Mutating a minibinder against octopus nucleoredoxin 2

The target was nucleoredoxin 2 from Octopus vulgaris.

Target sequence: MSNSQYKNYLSLARINAFHFEKFRRQSVMADIFRGHSVFRGESKVDVDSALKNKIVGIYFSASWCPPCRQFTLRLKEIYEELEGDEFEVVFLPFDHSKEDAMTYYKCNQGNWLYMEYGESLIDDLRKKFDVAGIPKLIILNKKSEVITKNGREDLQEHEAAVLKKWKENKEMKQIKGK

Starting binder sequence: MLKEFLEYIQEYDDFAMSVMPEGWFYQLDEDEIVFPKDVSEEDKEKVKEMDKEYKRLLREVAEQ

Structure prediction before any mutation:
Amino acid sequence: MSNSQYKNYLSLARINAFHFEKFRRQSVMADIFRGHSVFRGESKVDVDSALKNKIVGIYFSASWCPPCRQFTLRLKEIYEELEGDEFEVVFLPFDHSKEDAMTYYKCNQGNWLYMEYGESLIDDLRKKFDVAGIPKLIILNKKSEVITKNGREDLQEHEAAVLKKWKENKEMKQIKGK
Amino acid sequence: MLKEFLEYIQEYDDFAMSVMPEGWFYQLDEDEIVFPKDVSEEDKEKVKEMDKEYKRLLREVAEQ
């Protein structure tokens, strides 16, 4: 490890520890990923900061899956159009190796978040959301509550307008006077 | 082998896009395609044949 890399490591470690103490208040979204690492590009991210106040798409996908490759192109186009508009994606890979998952992310996906291949949370979330097939896009509101399990269909129907639809979606059980 | 595999992926993806641009998915536990409604039996058969060749090529690449 070069001296420059060592100083960068120490700086990042102190920043991360400081931010963690500063943001000790609960982030409901970060609870889903508690104890697991989430990345953007080659960098581990602070999940609380990355997902705070966002609509989150949990994206179950794999490069060997032809419909996944097809939908990933569409999701990338919309994600890039919506950049900065309170929408984030977390890719959960079902690829057959870390190398395949990383190639898929780097070559075909947007610059969103991902979990590393083989993380146990990937299968836990598959079960939690009852994901039988891929591609699957689960949409969570800012409170980590499911808006829809049909995010793929919503995105294909509404394209860039989909974020407005998801932001305006209120849970059916929260409709007053019913 | 890798070049052949990548070329076949492109051919498969292009054909699938032309006949079922939406609604199809891969069933994880059964390792099989689920087709949307209104795809002709001829097109389904062609996709299944392309998927079979794709899987054959994938196995060859994995064995390298």

All structures and binding outcomes described here came from computation, and none was measured.

Step 1. The mutation Ser18→Lys changed a residue in the binder's first helix that had no steady contact with the target. With lysine there, the complex was predicted to be less stable, so the starting design remained the parent sequence. Lys18 made no lasting contact either. Elsewhere, binder Tyr26 gained packing against target Cys65, while binder Tyr54 lost its hydrogen bond to target Arg69. That loss may have mattered, but the contacts did not reveal how the mutation caused it.

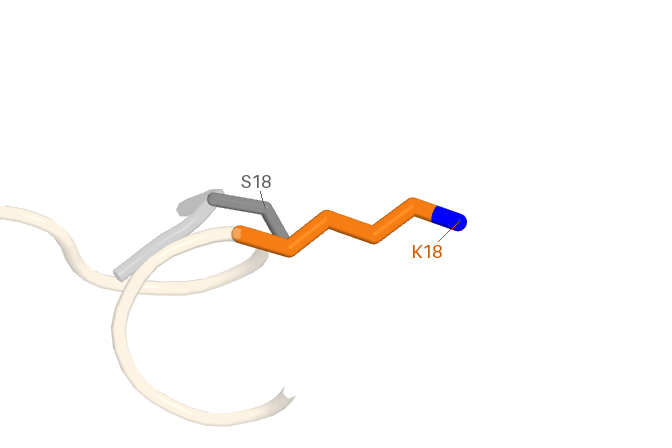
Ser18→Lys, with no target residue near enough to draw; close-ups show the old side chain in gray, the new one in orange and target residues in blue. Here and below, any dashes link polar atoms that lie close in one sampled model; the text follows the consensus of the predictions, so the two can differ.

Step 2. Ile9→Met, also in the first helix, replaced a side chain that only grazed target Arg69. The mutation appeared beneficial to predicted binding and entered the parent sequence. Met9 packed against Arg69, and binder Tyr26 again picked up target Cys65. Methionine is unbranched and reaches farther than isoleucine, which probably let it lie against the arginine's hydrocarbon stem.

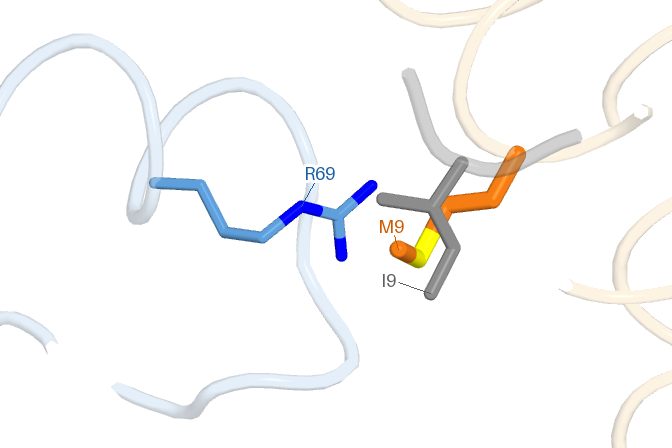
Ile9→Met beside target Arg69.

Step 3. Tyr12→Phe, Asp51→Met and Lys55→Phe were made together. Tyr12, in the first helix, had packed on target Pro66, whereas Asp51 and Lys55, in the second, had no steady target contacts. With these mutations, the binder was predicted to grip the target better, and all three were carried forward. Phe12 kept the Pro66 contact, Met51 joined it there, and Phe55 packed on target Trp64, although binder Tyr26 lost contact with target Cys65, Pro66 and Pro67. Nonpolar side chains plausibly covered the tryptophan and proline rings better than charged ones had, but no single mutation could be credited.

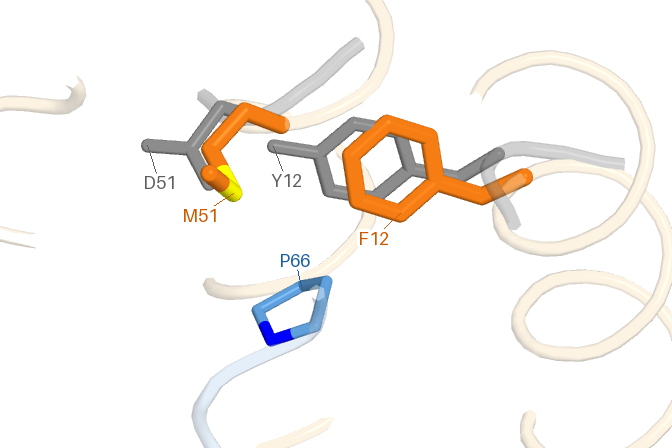
Tyr12→Phe and Asp51→Met with target Pro66.

Step 4. Phe25→Glu altered a position in the binder's first strand that had only brushed target Pro67, Gly133, Ile134, Pro135 and Arg152. Judged against the parent sequence, it conferred improved binding in the model and was kept. Glu25 packed on Gly133 and Ile134 and formed a salt bridge with target Lys136, though it also lay near the like charge of target Glu153. Binder Gln27 gained packing on target Ala132, while binder Trp24 lost its packing on target Gln70 and its backbone hydrogen bond to Arg152. Trading a loosely placed ring for a charge pair probably outweighed these costs.

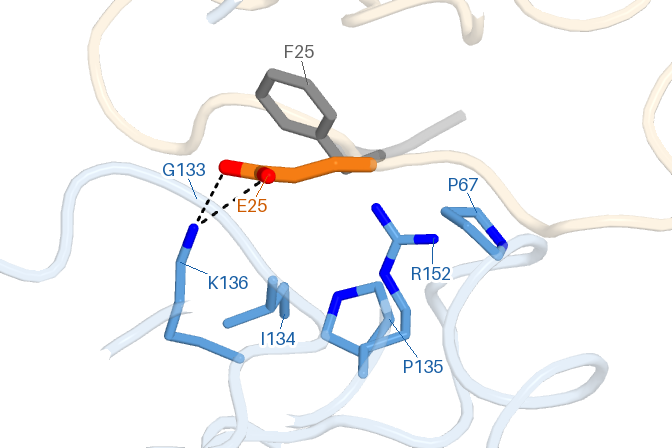
Phe25→Glu with target Pro67, Gly133, Ile134, Pro135, Lys136 and Arg152.

Step 5. This step combined Tyr26→Trp, Lys37→Ile and Tyr54→Gln. Tyr26, in the strand, had packed on target Trp64 and shared a backbone hydrogen bond with target Ile134, while Lys37, in a loop, had no steady partner. Tyr54, in the second helix, had packed on target Trp64 and Pro66 and hydrogen-bonded to target Arg69 and the Trp64 backbone. Here the mutations lowered predicted binding sharply and were discarded. Trp26 kept its predecessor's contacts and Ile37 made none, while Gln54 preserved the hydrogen bonds but lost the packing. The binder shifted on the target, and among other changes its Leu28 left Trp64. Extra bulk at 26 or the missing ring at 54 could have been responsible.

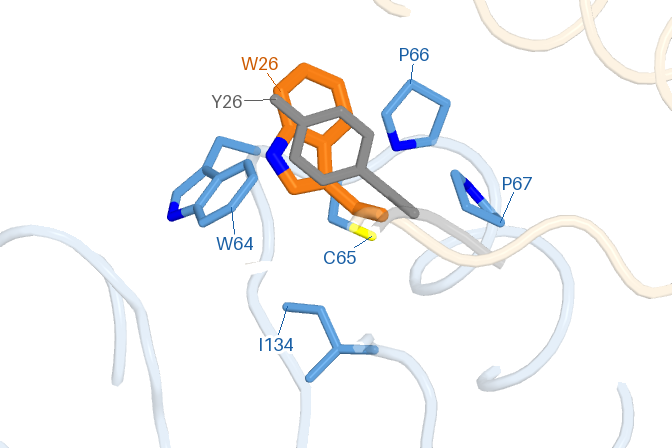
Tyr26→Trp with target Trp64, Cys65, Pro66, Pro67 and Ile134.

Step 6. Met20→Ser shortened a binder loop residue whose backbone hydrogen-bonded to target Gln70. With serine in place, the modelled complex was far less stable, and the parent sequence stood. The hydrogen bond survived, and binder Glu25 was no longer close to target Glu153, so the contacts did not explain the decline. Methionine may have supported the loop by packing within the binder.

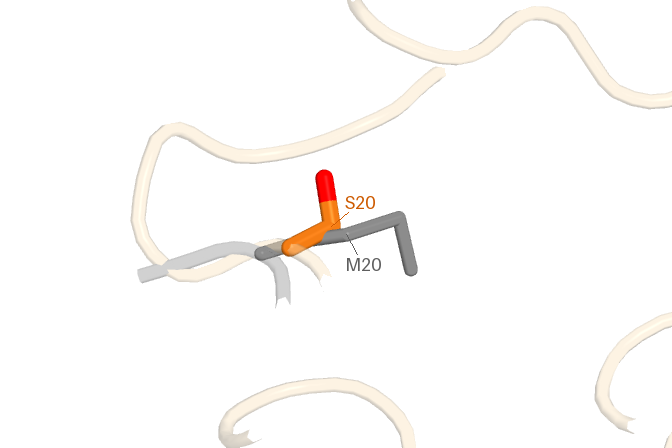
Met20→Ser, with no target residue near enough to draw.

Step 7. Glu45→Ala removed a charge from the binder's second helix, at a position without steady target contact. The mutation appeared inconsequential for predicted binding and was not adopted. Ala45 also stayed clear of the target, and alanine suits helices, so presumably little was disturbed.

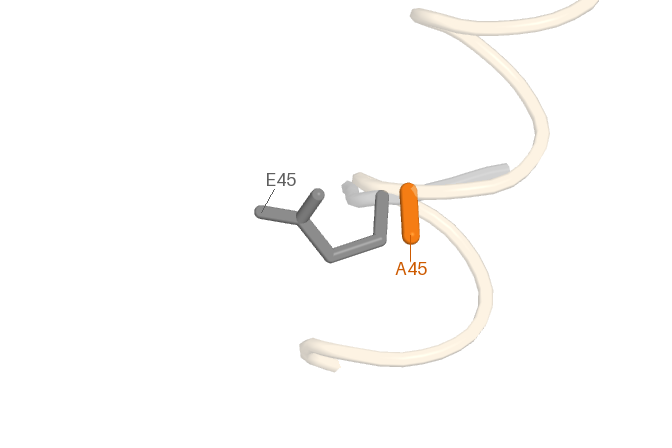
Glu45→Ala, with no target residue within drawing range.

Step 8. Lys37→Arg exchanged one positive side chain for another at a loop position that had no lasting hold on the target. With this mutation, the binder was expected to grip about as well as before, and the parent sequence kept lysine. Arg37 found no steady partner, which probably explained the indifference.

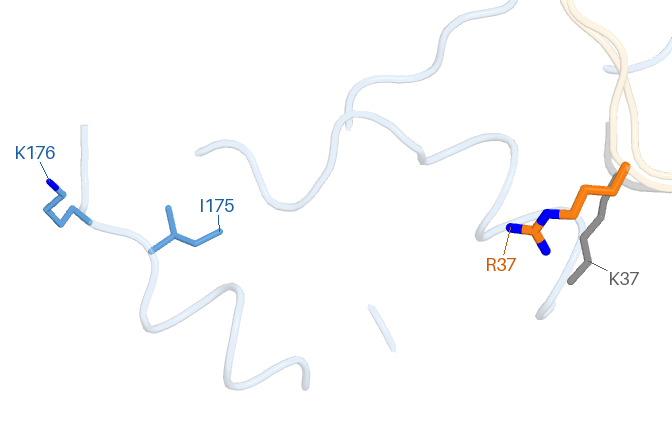
Lys37→Arg with target Ile175 and Lys176.

Step 9. Phe12→Leu, Leu28→Met and Phe55→Tyr were introduced together. Phe12 had rested on target Pro66 and Phe55 on target Trp64. Leu28, in the loop after the first strand, had packed among target Trp64, Phe94, Arg126 and Ile134, with a backbone hydrogen bond to target Ala132. Compared with the parent sequence, the set conferred greatly diminished computed binding and was dropped. Leu12 still touched Pro66, and Tyr55 added target His96 to its Trp64 contact. Met28 gained target Val131 and Gly133 but lost Trp64, keeping its other partners. Methionine may have fitted this pocket less well than branched leucine, though the smaller side chain at 12 or the hydroxyl at 55 might also have contributed.

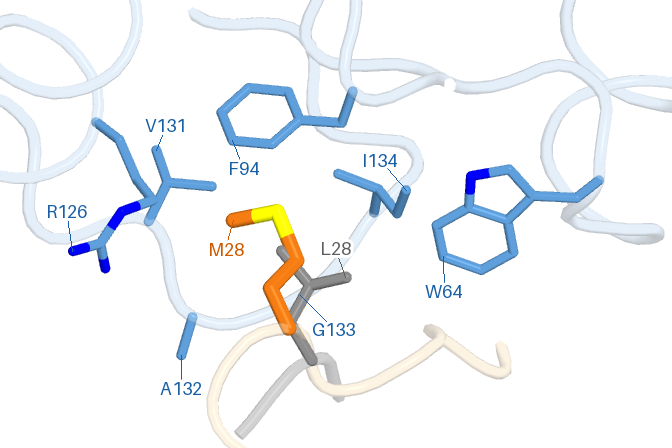
Leu28→Met with target Trp64, Phe94, Arg126, Val131, Ala132, Gly133 and Ile134.

Step 10. Gln27→Arg replaced a strand residue that had packed on target Ala132. Here the mutation kept predicted binding roughly steady, and it was not retained. Arg27 only skimmed Ala132 and target Gly133, and binder Glu25 no longer sat near target Glu153. The glutamine's packing seemingly contributed little.

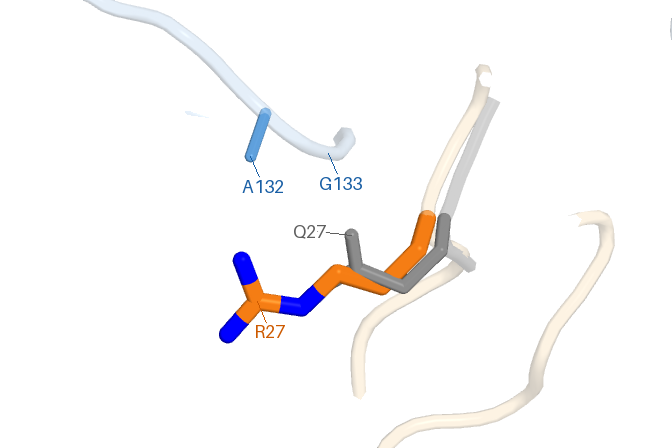
Gln27→Arg with target Ala132 and Gly133, the old binder laid onto the new pose.

Step 11. Lys37→Ile was tried alone, at the loop position where lysine made no steady target contact. With isoleucine there, the complex was predicted to be about as stable as before, and the parent sequence was unchanged. Ile37 did not engage the target either. This suggested that the large loss in step 5 came from Tyr26→Trp, Tyr54→Gln or both.

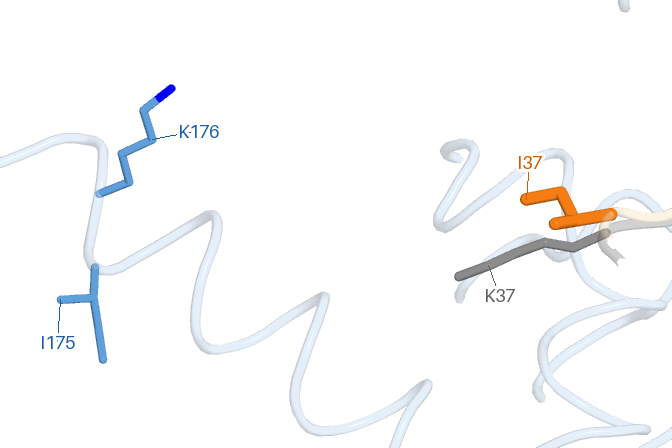
Lys37→Ile with target Ile175 and Lys176.

Step 12. Leu28→Tyr changed the residue that had nestled among target Trp64, Phe94, Arg126 and Ile134 and bonded through its backbone to target Ala132. The mutation appeared highly detrimental to predicted binding and was rejected. The model could not place this variant on the target with confidence, so no new contacts could be assigned. A rigid ring bearing a hydroxyl was probably too large and polar for a pocket that suited leucine.

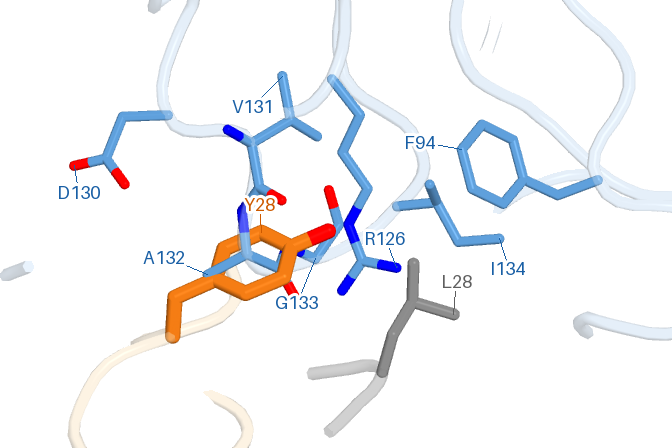
Leu28→Tyr with target Phe94, Arg126 and Asp130 through Ile134, the variant laid onto the earlier design's pose.

Step 13. Gly23→Gln added a side chain in the loop before the first strand, where glycine had lightly touched target Gln70, Arg152 and Gln156. With this mutation, the binder was predicted to grip far worse, so glycine stayed. Yet Gln23 packed on Arg152 and Gln156 and hydrogen-bonded to the Arg152 backbone, and binder Trp24 regained its backbone bond to Arg152. These gains could not account for the outcome. Glycine tolerates backbone angles that strain other residues, and the loop may have depended on that freedom.

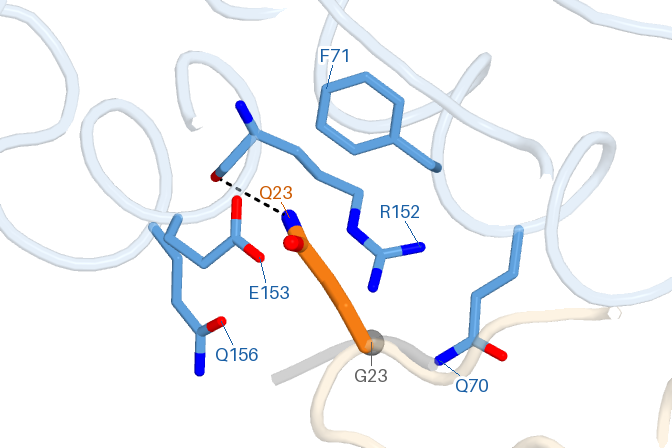
Gly23→Gln with target Gln70, Phe71, Arg152, Glu153 and Gln156.

Step 14. Met20→Tyr, Glu25→Phe and Gln27→Lys came as a group. Met20 had bonded through its backbone to target Gln70, Glu25 had packed on target Gly133 and Ile134 and paired with target Lys136, and Gln27 had touched target Ala132. Relative to the parent sequence, the group conferred much weaker modelled binding and was set aside. No reliable pose emerged. Undoing step 4 and replacing Met20 were likelier causes than the lysine, since position 27 had tolerated arginine, but this step could not separate them.

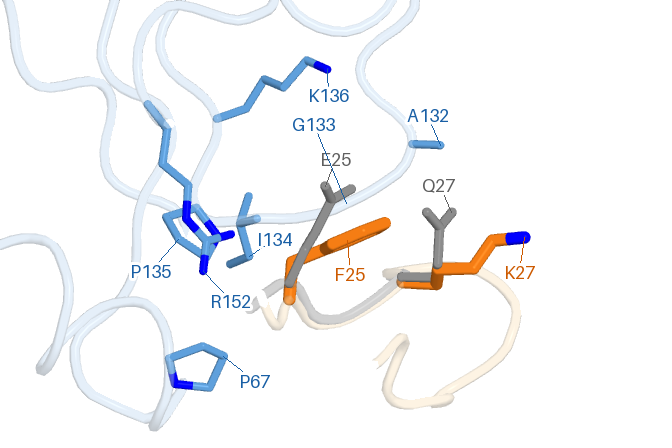
Glu25→Phe and Gln27→Lys with target Pro67, Ala132 through Lys136, and Arg152.

Step 15. Asp29→Gly removed a binder loop side chain that had formed a salt bridge with target Arg126. Here the mutation left predicted binding about level, and the parent sequence retained aspartate. Gly29 made only glancing contact with target Ala132, and binder Leu28 stopped packing on Arg126. The bridge was apparently dispensable, perhaps because surrounding water competed for both charges.

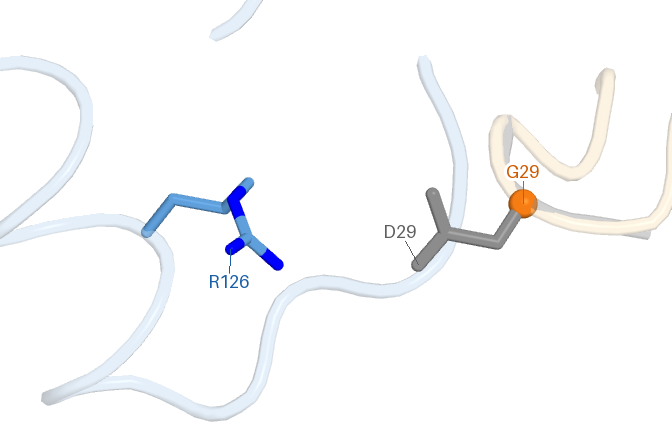
Asp29→Gly beside target Arg126.

Step 16. Glu22→Arg, Glu25→Ile and Tyr54→Ile were applied together. Glu22, in a loop, had made a backbone hydrogen bond to target Gln156. Glu25 had engaged target Gly133, Ile134 and Lys136, and Tyr54 had engaged target Trp64, Pro66 and Arg69. With these mutations, the complex was predicted to be far less stable, and none was kept. The backbone of Arg22 bonded to target Arg152 instead, Ile25 packed on Gly133 and Arg152 without a salt bridge, and Ile54 had no steady target contact. Losing both the charge pair and the tyrosine's interactions probably hurt, though their shares were unresolved.

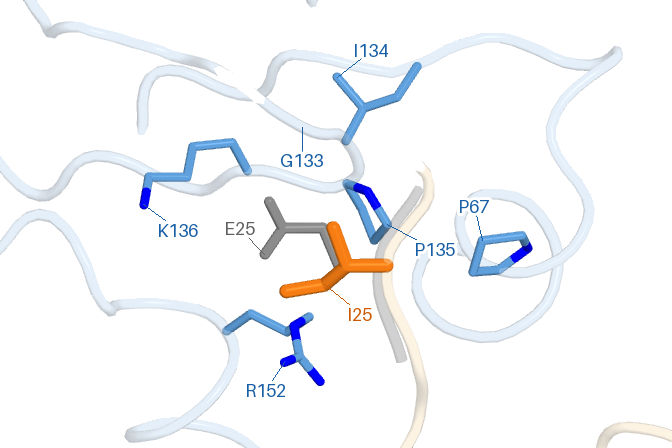
Glu25→Ile with target Pro67, Gly133, Ile134, Pro135, Lys136 and Arg152.

The best design was the parent sequence reached in step 4, carrying Ile9→Met, Tyr12→Phe, Phe25→Glu, Asp51→Met and Lys55→Phe. It was predicted to bind far better than the starting design, with a confidently modelled interface.

Final binder sequence: MLKEFLEYMQEFDDFAMSVMPEGWEYQLDEDEIVFPKDVSEEDKEKVKEMMKEYFRLLREVAEQ

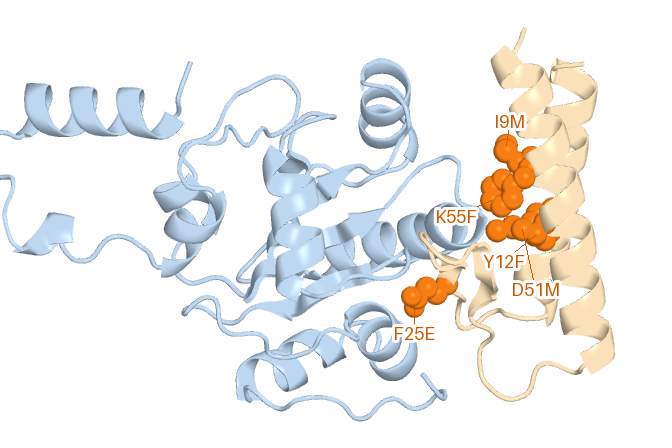
The whole final complex, with the target in pale blue, the binder in pale orange and side chains that differ from the start as orange spheres.

Overall, the predictions favored nonpolar cover for the target loop containing Trp64, Pro66 and Pro67, supplied by binder Phe12, Trp24, Tyr26, Met51, Tyr54 and Phe55. Tyr54 offered both a ring for packing and a hydroxyl for hydrogen bonding. Nearby, target Arg69 suited a long, flexible side chain at binder position 9 and paired with binder Asp13, while target Gln70 met binder Met17, Met20 and Trp24. Along the target loop from Ala132 to Ile134, the favored design made backbone hydrogen bonds through Tyr26 and Leu28, seated that leucine beside target Trp64 and Phe94, and presented an acidic side chain at 25 to target Lys136.

The predictions argued against tyrosine at binder position 28, serine at 20 and glutamine in place of Gly23, even though the glutamine added contacts. Combinations that replaced Tyr54 or Glu25 also fared poorly. Binder positions 27, 29, 37 and 45 tolerated the single mutations tried, while position 18 showed that even a residue without target contacts could affect predicted binding.